A binder for bovine prefoldin subunit 6 faced an awkward chemical problem. The site lay along helices rich in glutamine, glutamate and arginine, with hydrophobic side chains scattered among them. Long polar groups like these are flexible and well hydrated, so an interface must repay the cost of holding them still and displacing their water.

The target sequence was: AELIQKKLQGEVEKYQQLQKDLSKSMSGRQKLEAQLTENNIVKEELALLDGSNVVFKLLGPVLVKQELGEARATVGKRLDYITAEIKRYESQLRDLEQQSEQQRETLAQLQQEFQRAQAAKAGAPGKA

The starting antibody Fv was: VH: EVQLVQSGAEVKKPGESLKISCKGSGYYFTLYYIGWVRQMPGKGLEWMGIILPGSSRIRYSPSFQGQVTISADKSITTAYLQWSSLKASDTAMYYCARSSAFIPGDPWHWGQGTLVTVSS VL: DIVMTQTPLSSPVTLGQPASISCRSSQSVSLAGLTTWLYWLQQRPGQPPRLLIYEASKRASGVPDRFSGSGAGTDFTLKISRVEAEDVGVYYCMQQATKPYTFGGGTKVEIK

Here is the predicted structure of the unmutated complex.
Amino acid sequence: AELIQKKLQGEVEKYQQLQKDLSKSMSGRQKLEAQLTENNIVKEELALLDGSNVVFKLLGPVLVKQELGEARATVGKRLDYITAEIKRYESQLRDLEQQSEQQRETLAQLQQEFQRAQAAKAGAPGKA
Amino acid sequence: EVQLVQSGAEVKKPGESLKISCKGSGYYFTLYYIGWVRQMPGKGLEWMGIILPGSSRIRYSPSFQGQVTISADKSITTAYLQWSSLKASDTAMYYCARSSAFIPGDPWHWGQGTLVTVSS
Amino acid sequence: DIVMTQTPLSSPVTLGQPASISCRSSQSVSLAGLTTWLYWLQQRPGQPPRLLIYEASKRASGVPDRFSGSGAGTDFTLKISRVEAEDVGVYYCMQQATKPYTFGGGTKVEIK
Repeated sequence: AELIQKKLQGEVEKYQQLQKDLSKSMSGRQKLEAQLTENNIVKEELALLDGSNVVFKLLGPVLVKQELGEARATVGKRLDYITAEIKRYESQLRDLEQQSEQQRETLAQLQQEFQRAQAAKAGAPGKA
Repeated sequence: EVQLVQSGAEVKKPGESLKISCKGSGYYFTLYYIGWVRQMPGKGLEWMGIILPGSSRIRYSPSFQGQVTISADKSITTAYLQWSSLKASDTAMYYCARSSAFIPGDPWHWGQGTLVTVSS
Repeated sequence: DIVMTQTPLSSPVTLGQPASISCRSSQSVSLAGLTTWLYWLQQRPGQPPRLLIYEASKRASGVPDRFSGSGAGTDFTLKISRVEAEDVGVYYCMQQATKPYTFGGGTKVEIK
């Protein structure tokens, strides 16, 4: 009974850590999705331009004139990076979700074992 | 704003196939379960199964295992419920609902429902 | 499978008076020191279900504070402190502790 209780407590801590990791990864993924949306808007805007237009790049607080071809290339590389990072987060989230489901099942089994051990220790009919 | 828009009402005959849809918007489709719930006329709610579109993991209620197919197409943020051969007993309202795979107790959002009528 | 038993099946209530709905599960829907996977849903006539309460006691966004949930383990209660006309409908409890997820049979709240 005390051995089962100690194991149950340890598995609860694991589950709590998994939930924290999941929340952190979801937040990271959501930030990247927002960046993807922003950078896709910029890509669409740059695709509408031609040589008669002027493009500026923000370097800290300062706007610096930028060649259109370089601007398109920079945004393209940024989109590739963001896309790759989102895929890594999706893989991580799948793994964490699977671990979390397994941990829930482990906790349920241990909780049943603990309840059975408590009932057996009481040993008397009519006592919970 | 989170929205789940389901396909329209269907009138079918026994033996016909059917695929109804649930399109999600206003959230990151692959991060949430989509569940399907049946409500037979005048009856309560029955959980049919659930899919996590990001992983394509599907779990069915034992009562519905082998009776329906749940699927999703993440490129158009749509989940599906499908019958290969409808029976009159499949006449019911079908709801999709979204819940978090990753946040316990996350609020559910429900679709409007799709009425499926199966009769000779 | 976890069986969810609701009582009463019907609850006719005088406008402005309280209503109380019981939900009992065949096994615990709470994990020790963690989340209670117990939900309350409202289904108004002709509408899809709507979430009222999650984690046994937390109100969903936009739900009036006259709705309250309580309970733990296997015994849960939904209370409406002052029933209004818009509260007419069927109320369901639901568990997500163990698949398959299951619902109670429903409790019809109506104005008498």

Residues were numbered sequentially along each chain, not by an antibody convention. All structures and binding outcomes were computed predictions, and none was measured in an assay. Each design was made from, and compared with, the best variant so far, called the reference.

## Design 1

Within the binder, heavy-chain Tyr28Thr with light-chain Ser30Asp and Gln96Pro did not appreciably alter predicted affinity. The swaps removed a ring from CDR-H1, added a charge to CDR-L1 and constrained the CDR-L3 backbone. Neither this design nor the start could be placed reliably on the target, so contacts offered no explanation. The start remained the reference.

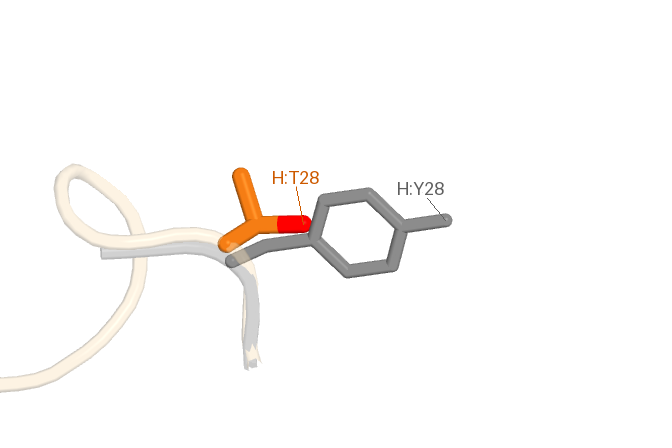
Heavy-chain Tyr28Thr is shown with the old binder laid onto the new pose, the old side chain gray and the new orange; target residues, blue in close-ups, were too distant to draw. Throughout, dashed lines are the polar contacts of just the one model drawn; a bond that most other predictions lack is treated as absent in the text.

## Design 2

For the light-chain Trp37Gln variant, the computed strength of binding shrank, and the swap was dropped. A broad aromatic surface in CDR-L1 gave way to a flexible amide. Lost packing was a possible cause, but neither model settled into a dependable binding position.

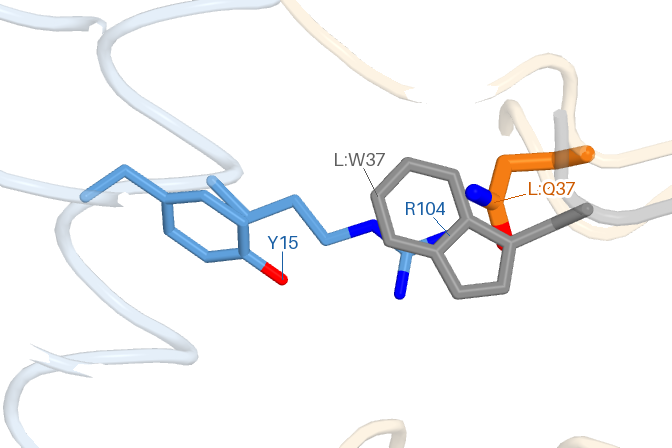
Light-chain Trp37Gln is shown with target Tyr15 and Arg104.

## Design 3

When heavy-chain Phe102Val and Pro104Thr were modeled with light-chain Ala32Met, the stability of the complex was essentially unaffected. Contacts could now be read, however. In CDR-H3, Val102 lay against target Leu22 and Glu97, Thr104 met target Tyr15, and both made backbone hydrogen bonds to target Gln19. Light-chain Met32 touched target Gln5, Leu8 and Phe114, with a backbone hydrogen bond to Gln111. These plausible contacts brought no predicted advantage, and the swaps were set aside.

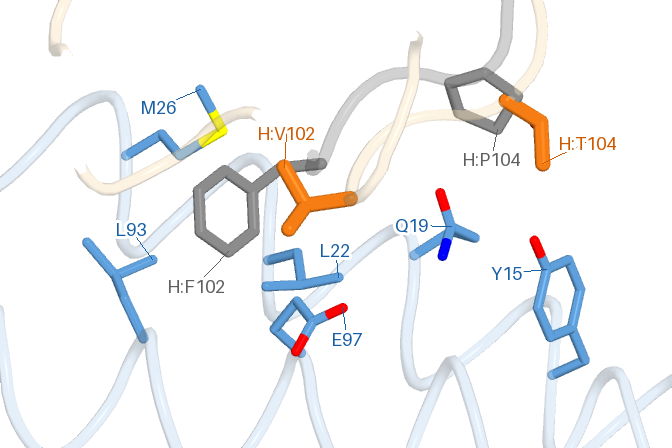
Heavy-chain Phe102Val and Pro104Thr are shown with target Tyr15, Gln19, Leu22 and Glu97.

## Design 4

After heavy-chain Ile103Leu with light-chain Ser30His and Ala32Ser, the binder was predicted to bind more loosely. The swaps moved a side-chain branch in CDR-H3 and added an imidazole and a hydroxyl to CDR-L1. With no trustworthy placement, the cause stayed unclear, and none was kept.

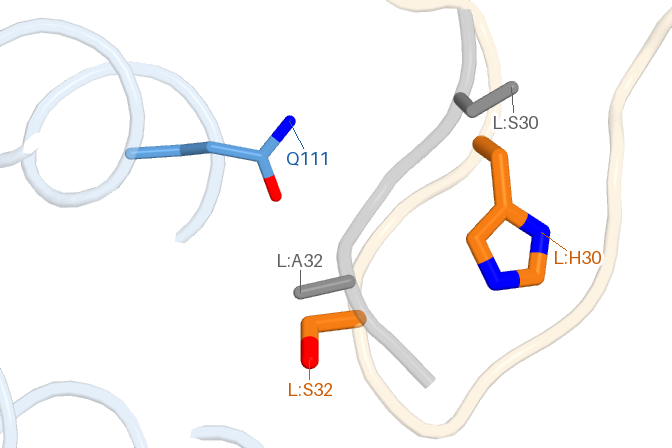
Light-chain Ala32Ser and Ser30His are shown with target Gln111.

## Design 5

Heavy-chain Leu31Asp and Gly54Leu, together with light-chain Trp37Tyr, greatly increased the binder's predicted affinity. Where the reference had no well-defined position, this design made clear contacts through all three residues. Heavy-chain Asp31, in CDR-H1, formed a salt bridge with target Arg29. Heavy-chain Leu54, in CDR-H2, rested against target Glu90, Leu93 and Arg94, and light-chain Tyr37 lay against target Arg104.

The aspartate supplied a complementary charge, while the leucine could cover both a hydrophobic residue and the carbon stems of charged ones, as glycine could not. The separate contributions were unknown, and all three swaps passed into the new reference.

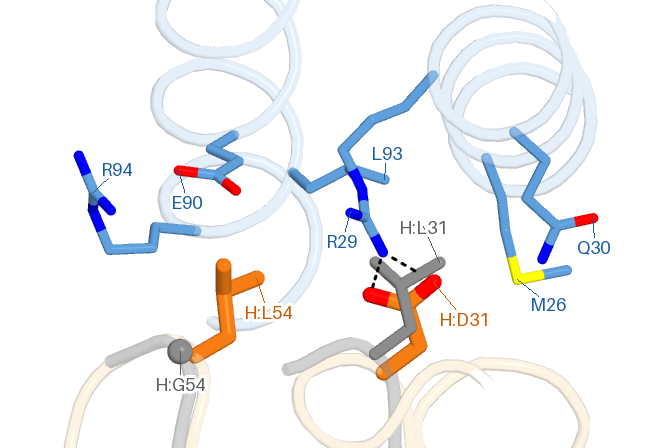
Heavy-chain Leu31Asp and Gly54Leu are shown with target Arg29, Glu90, Leu93 and Arg94.

## Design 6

For the light-chain Ala97Leu variant, the predicted strength of binding persisted. In CDR-L3, alanine had made a backbone hydrogen bond to target Arg104, whereas leucine leaned on Arg104 and Ala108. New packing appeared at target Met26, Gln98 and Gln112, but light-chain Leu31 lost touch with target Ala108. Gains and losses may have balanced, and the reference stood.

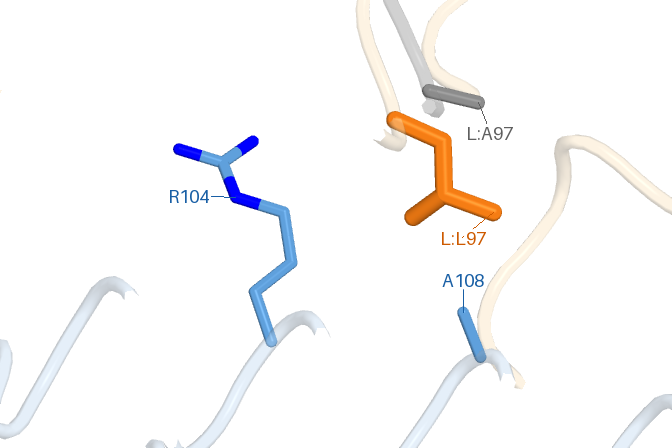
Light-chain Ala97Leu is shown with target Arg104 and Ala108.

## Design 7

When heavy-chain Tyr28Thr was modeled with light-chain Ser30Asp and Ala97Leu, the complex was slightly stabilized. Heavy-chain Tyr28 had covered target Gln30 and Glu33, while threonine only grazed Arg29. Light-chain Asp30 kept serine's backbone hydrogen bond to target Gln111, and light-chain Leu97 again met target Arg104 and Ala108.

Elsewhere, heavy-chain Tyr33 gained packing against target Glu97, and light-chain Tyr37 gained a hydrogen bond to target Tyr15. Since Ala97Leu alone had made no clear difference, the small benefit perhaps came from a combined resettling of the interface. This design became the reference.

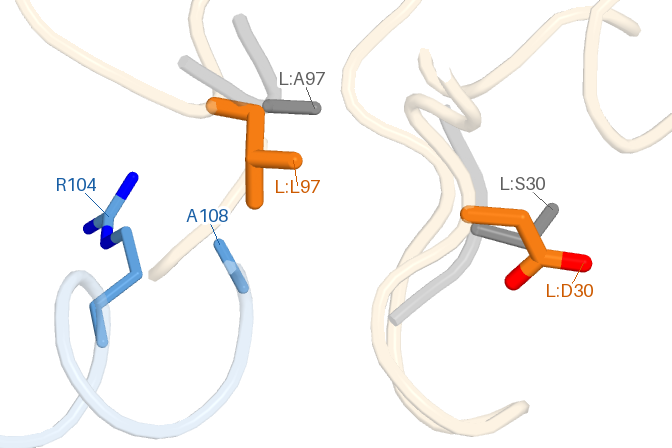
Light-chain Ala97Leu and Ser30Asp are shown with target Arg104 and Ala108.

## Design 8

After light-chain Tyr37Asp, the binder was expected to bind about as before. Tyrosine's hydrogen bond to target Tyr15 and packing against Arg104 were exchanged for a salt bridge with that arginine. Contacts elsewhere with target Glu97, Ala108 and Gln111 also lapsed. The charge pair apparently compensated without adding anything, so tyrosine stayed.

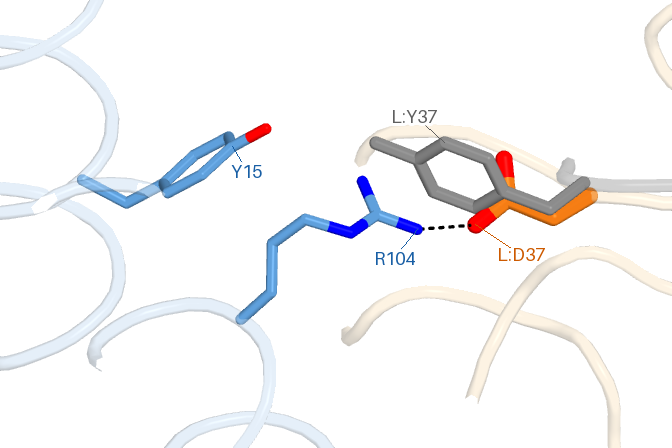
Light-chain Tyr37Asp is shown with target Tyr15 and Arg104.

## Design 9

The light-chain Tyr101Ile swap left the binder's predicted affinity about the same. Neither side chain at this CDR-L3 position made lasting contact with the target, which probably explained the tolerance. Other residues gained contacts with target Met26 and Gln111 and lost them with Glu97 and Ala108. The swap was not retained.

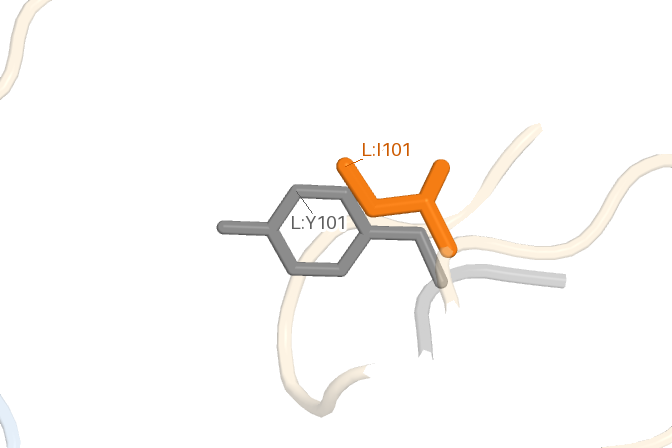
Light-chain Tyr101Ile is shown, with no target residue near enough to draw.

## Design 10

For the heavy-chain Asp31Tyr variant, the computed strength of binding held steady. The salt bridge to target Arg29 became a hydrogen bond, and the ring spread over target Met26, Arg29 and Gln30. Among other shifts, heavy-chain Ile103 replaced Phe102 against target Met26, and heavy-chain Leu54 left target Arg94. Broader packing seemed able to stand in for charge pairing, but the reference kept aspartate.

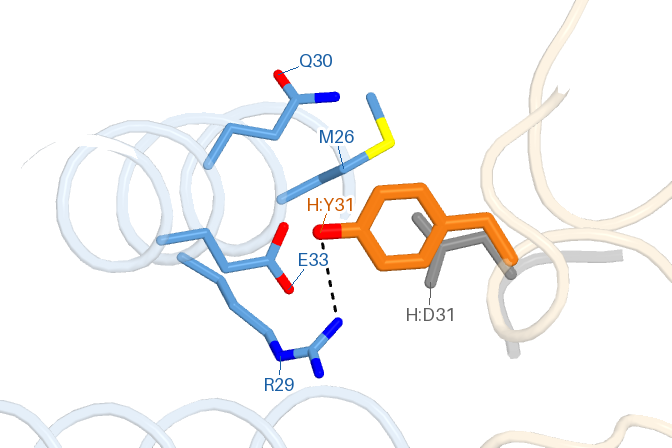
Heavy-chain Asp31Tyr is shown with target Met26, Arg29, Gln30 and Glu33.

## Design 11

When heavy-chain Ser55Gln and Arg57Asn were modeled with light-chain Gln96Glu, the complex was destabilized. In CDR-H2, Gln55 still touched target Arg94 and added hydrogen bonds to Glu97 and Gln98. Heavy-chain Asn57, however, scarcely reached target Glu97, with which arginine had formed a salt bridge. Light-chain Glu96 preserved a backbone hydrogen bond to target Arg104.

Heavy-chain Arg59 also lost its salt bridge with target Glu105, and packing thinned at target Glu97 and Ala108. Losing charge pairs along this acidic stretch was a plausible cause, although no swap was isolated. All three were discarded.

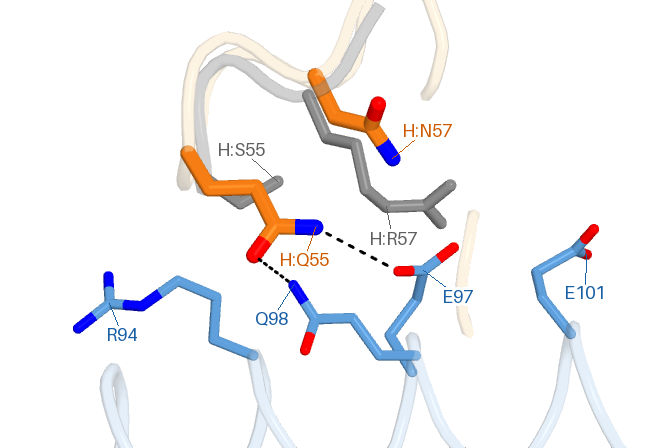
Heavy-chain Ser55Gln and Arg57Asn are shown with target Arg94, Glu97, Gln98 and Glu101.

## Design 12

After heavy-chain Asp31Tyr and Tyr33His with light-chain Ala32Val, binding was predicted to loosen. Heavy-chain Tyr31 again traded the salt bridge with target Arg29 for packing and a hydrogen bond. Nearby, heavy-chain His33 hydrogen-bonded to target Glu97 and Glu101 but lacked tyrosine's packing against Glu97. Light-chain Val32 kept the backbone hydrogen bond to target Gln111, while its neighbor Leu31 left target Ala108.

New polar contacts elsewhere with target Glu101 and Gln111 did not rescue the design. Because Asp31Tyr alone had been tolerated, suspicion fell on the other two swaps or on the combination. The reference was unchanged.

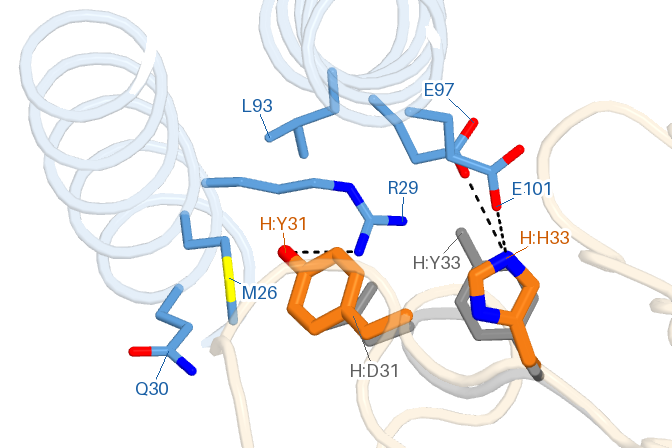
Heavy-chain Asp31Tyr and Tyr33His are shown with target Met26, Arg29, Leu93, Glu97 and Glu101.

## Design 13

Within the binder, light-chain Gln96Ser increased predicted affinity. Glutamine had made a backbone hydrogen bond to target Arg104, whereas serine hardly brushed it, so the contacts did not explain the gain. The smaller side chain may have let CDR-L3 sit more comfortably. This design became the reference.

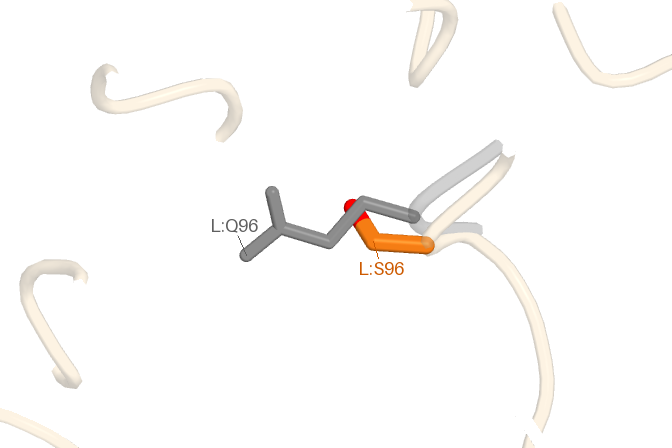
Light-chain Gln96Ser is shown, with no target residue near enough to draw.

## Design 14

For the variant with heavy-chain Thr30Ile, Asp31Asn and Leu54Met, the predicted strength of binding persisted. Threonine had only skimmed target Arg29, while isoleucine reached target Glu90. Asparagine gave up the salt bridge and lay against target Met26, and methionine held target Leu93 and Arg94 but not Glu90. Light-chain Leu97 also lost packing against target Arg104. The new packing may have offset these losses, and the reference stood.

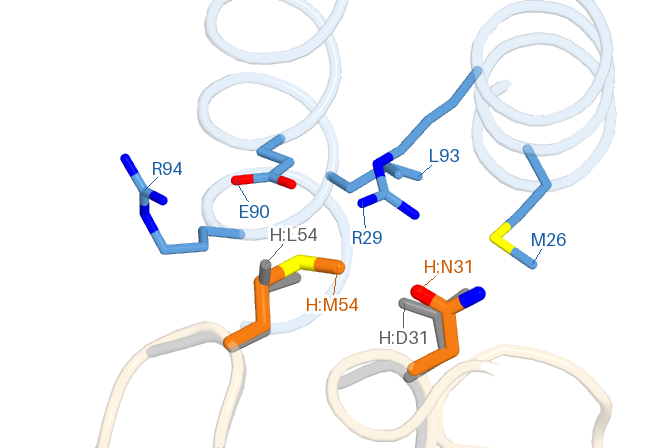
Heavy-chain Leu54Met and Asp31Asn are shown with target Met26, Arg29, Glu90, Leu93 and Arg94.

## What the predictions favored

Design 13 was the best overall, with far stronger predicted binding than the start and a confidently modeled interface. It carried heavy-chain Tyr28Thr, Leu31Asp and Gly54Leu, and light-chain Ser30Asp, Trp37Tyr, Gln96Ser and Ala97Leu.

Its sequence was: VH: EVQLVQSGAEVKKPGESLKISCKGSGYTFTDYYIGWVRQMPGKGLEWMGIILPLSSRIRYSPSFQGQVTISADKSITTAYLQWSSLKASDTAMYYCARSSAFIPGDPWHWGQGTLVTVSS VL: DIVMTQTPLSSPVTLGQPASISCRSSQSVDLAGLTTYLYWLQQRPGQPPRLLIYEASKRASGVPDRFSGSGAGTDFTLKISRVEAEDVGVYYCMQSLTKPYTFGGGTKVEIK

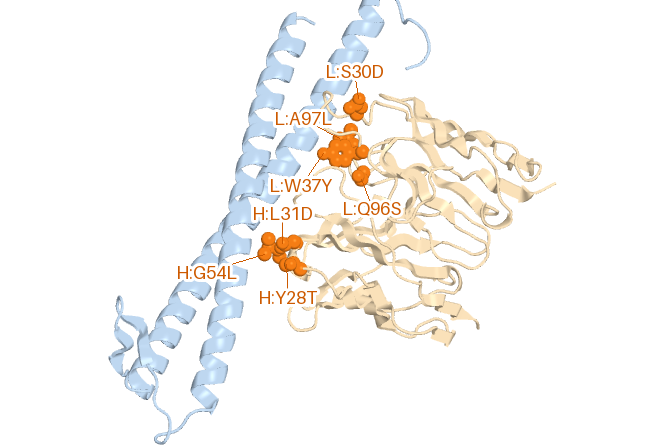
The whole final complex is shown with the target pale blue, the binder pale orange and side chains that differ from the start as orange spheres.

The predictions favored complementary charges set among side chains that covered the helices. On the heavy chain, Asp31 paired with target Arg29, though tyrosine served about equally, and Arg57 paired with target Glu97. Position 54 suited a sizable hydrophobic residue over target Leu93 and Arg94. Heavy-chain Tyr33 and Leu52 lay against target Glu97, while heavy-chain Phe102 covered target Leu22, Met26 and Leu93.

On the light chain, the favored arrangement centered on target Arg104, met by tyrosine or aspartate at 37 and by leucines at 31 and 97, with serine preferred to glutamine at 96. Light-chain Leu34 covered target Tyr15, light-chain Lys99 paired with target Glu101, and backbone hydrogen bonds joined CDR-L1 to target Gln111.

The predictions argued against glutamine at light-chain 37 and, less certainly because the swaps came in groups, against replacing heavy-chain Arg57 or Tyr33. Extra hydrogen bonds did not improve predicted binding in designs that gave up the grip of those two residues on target Glu97.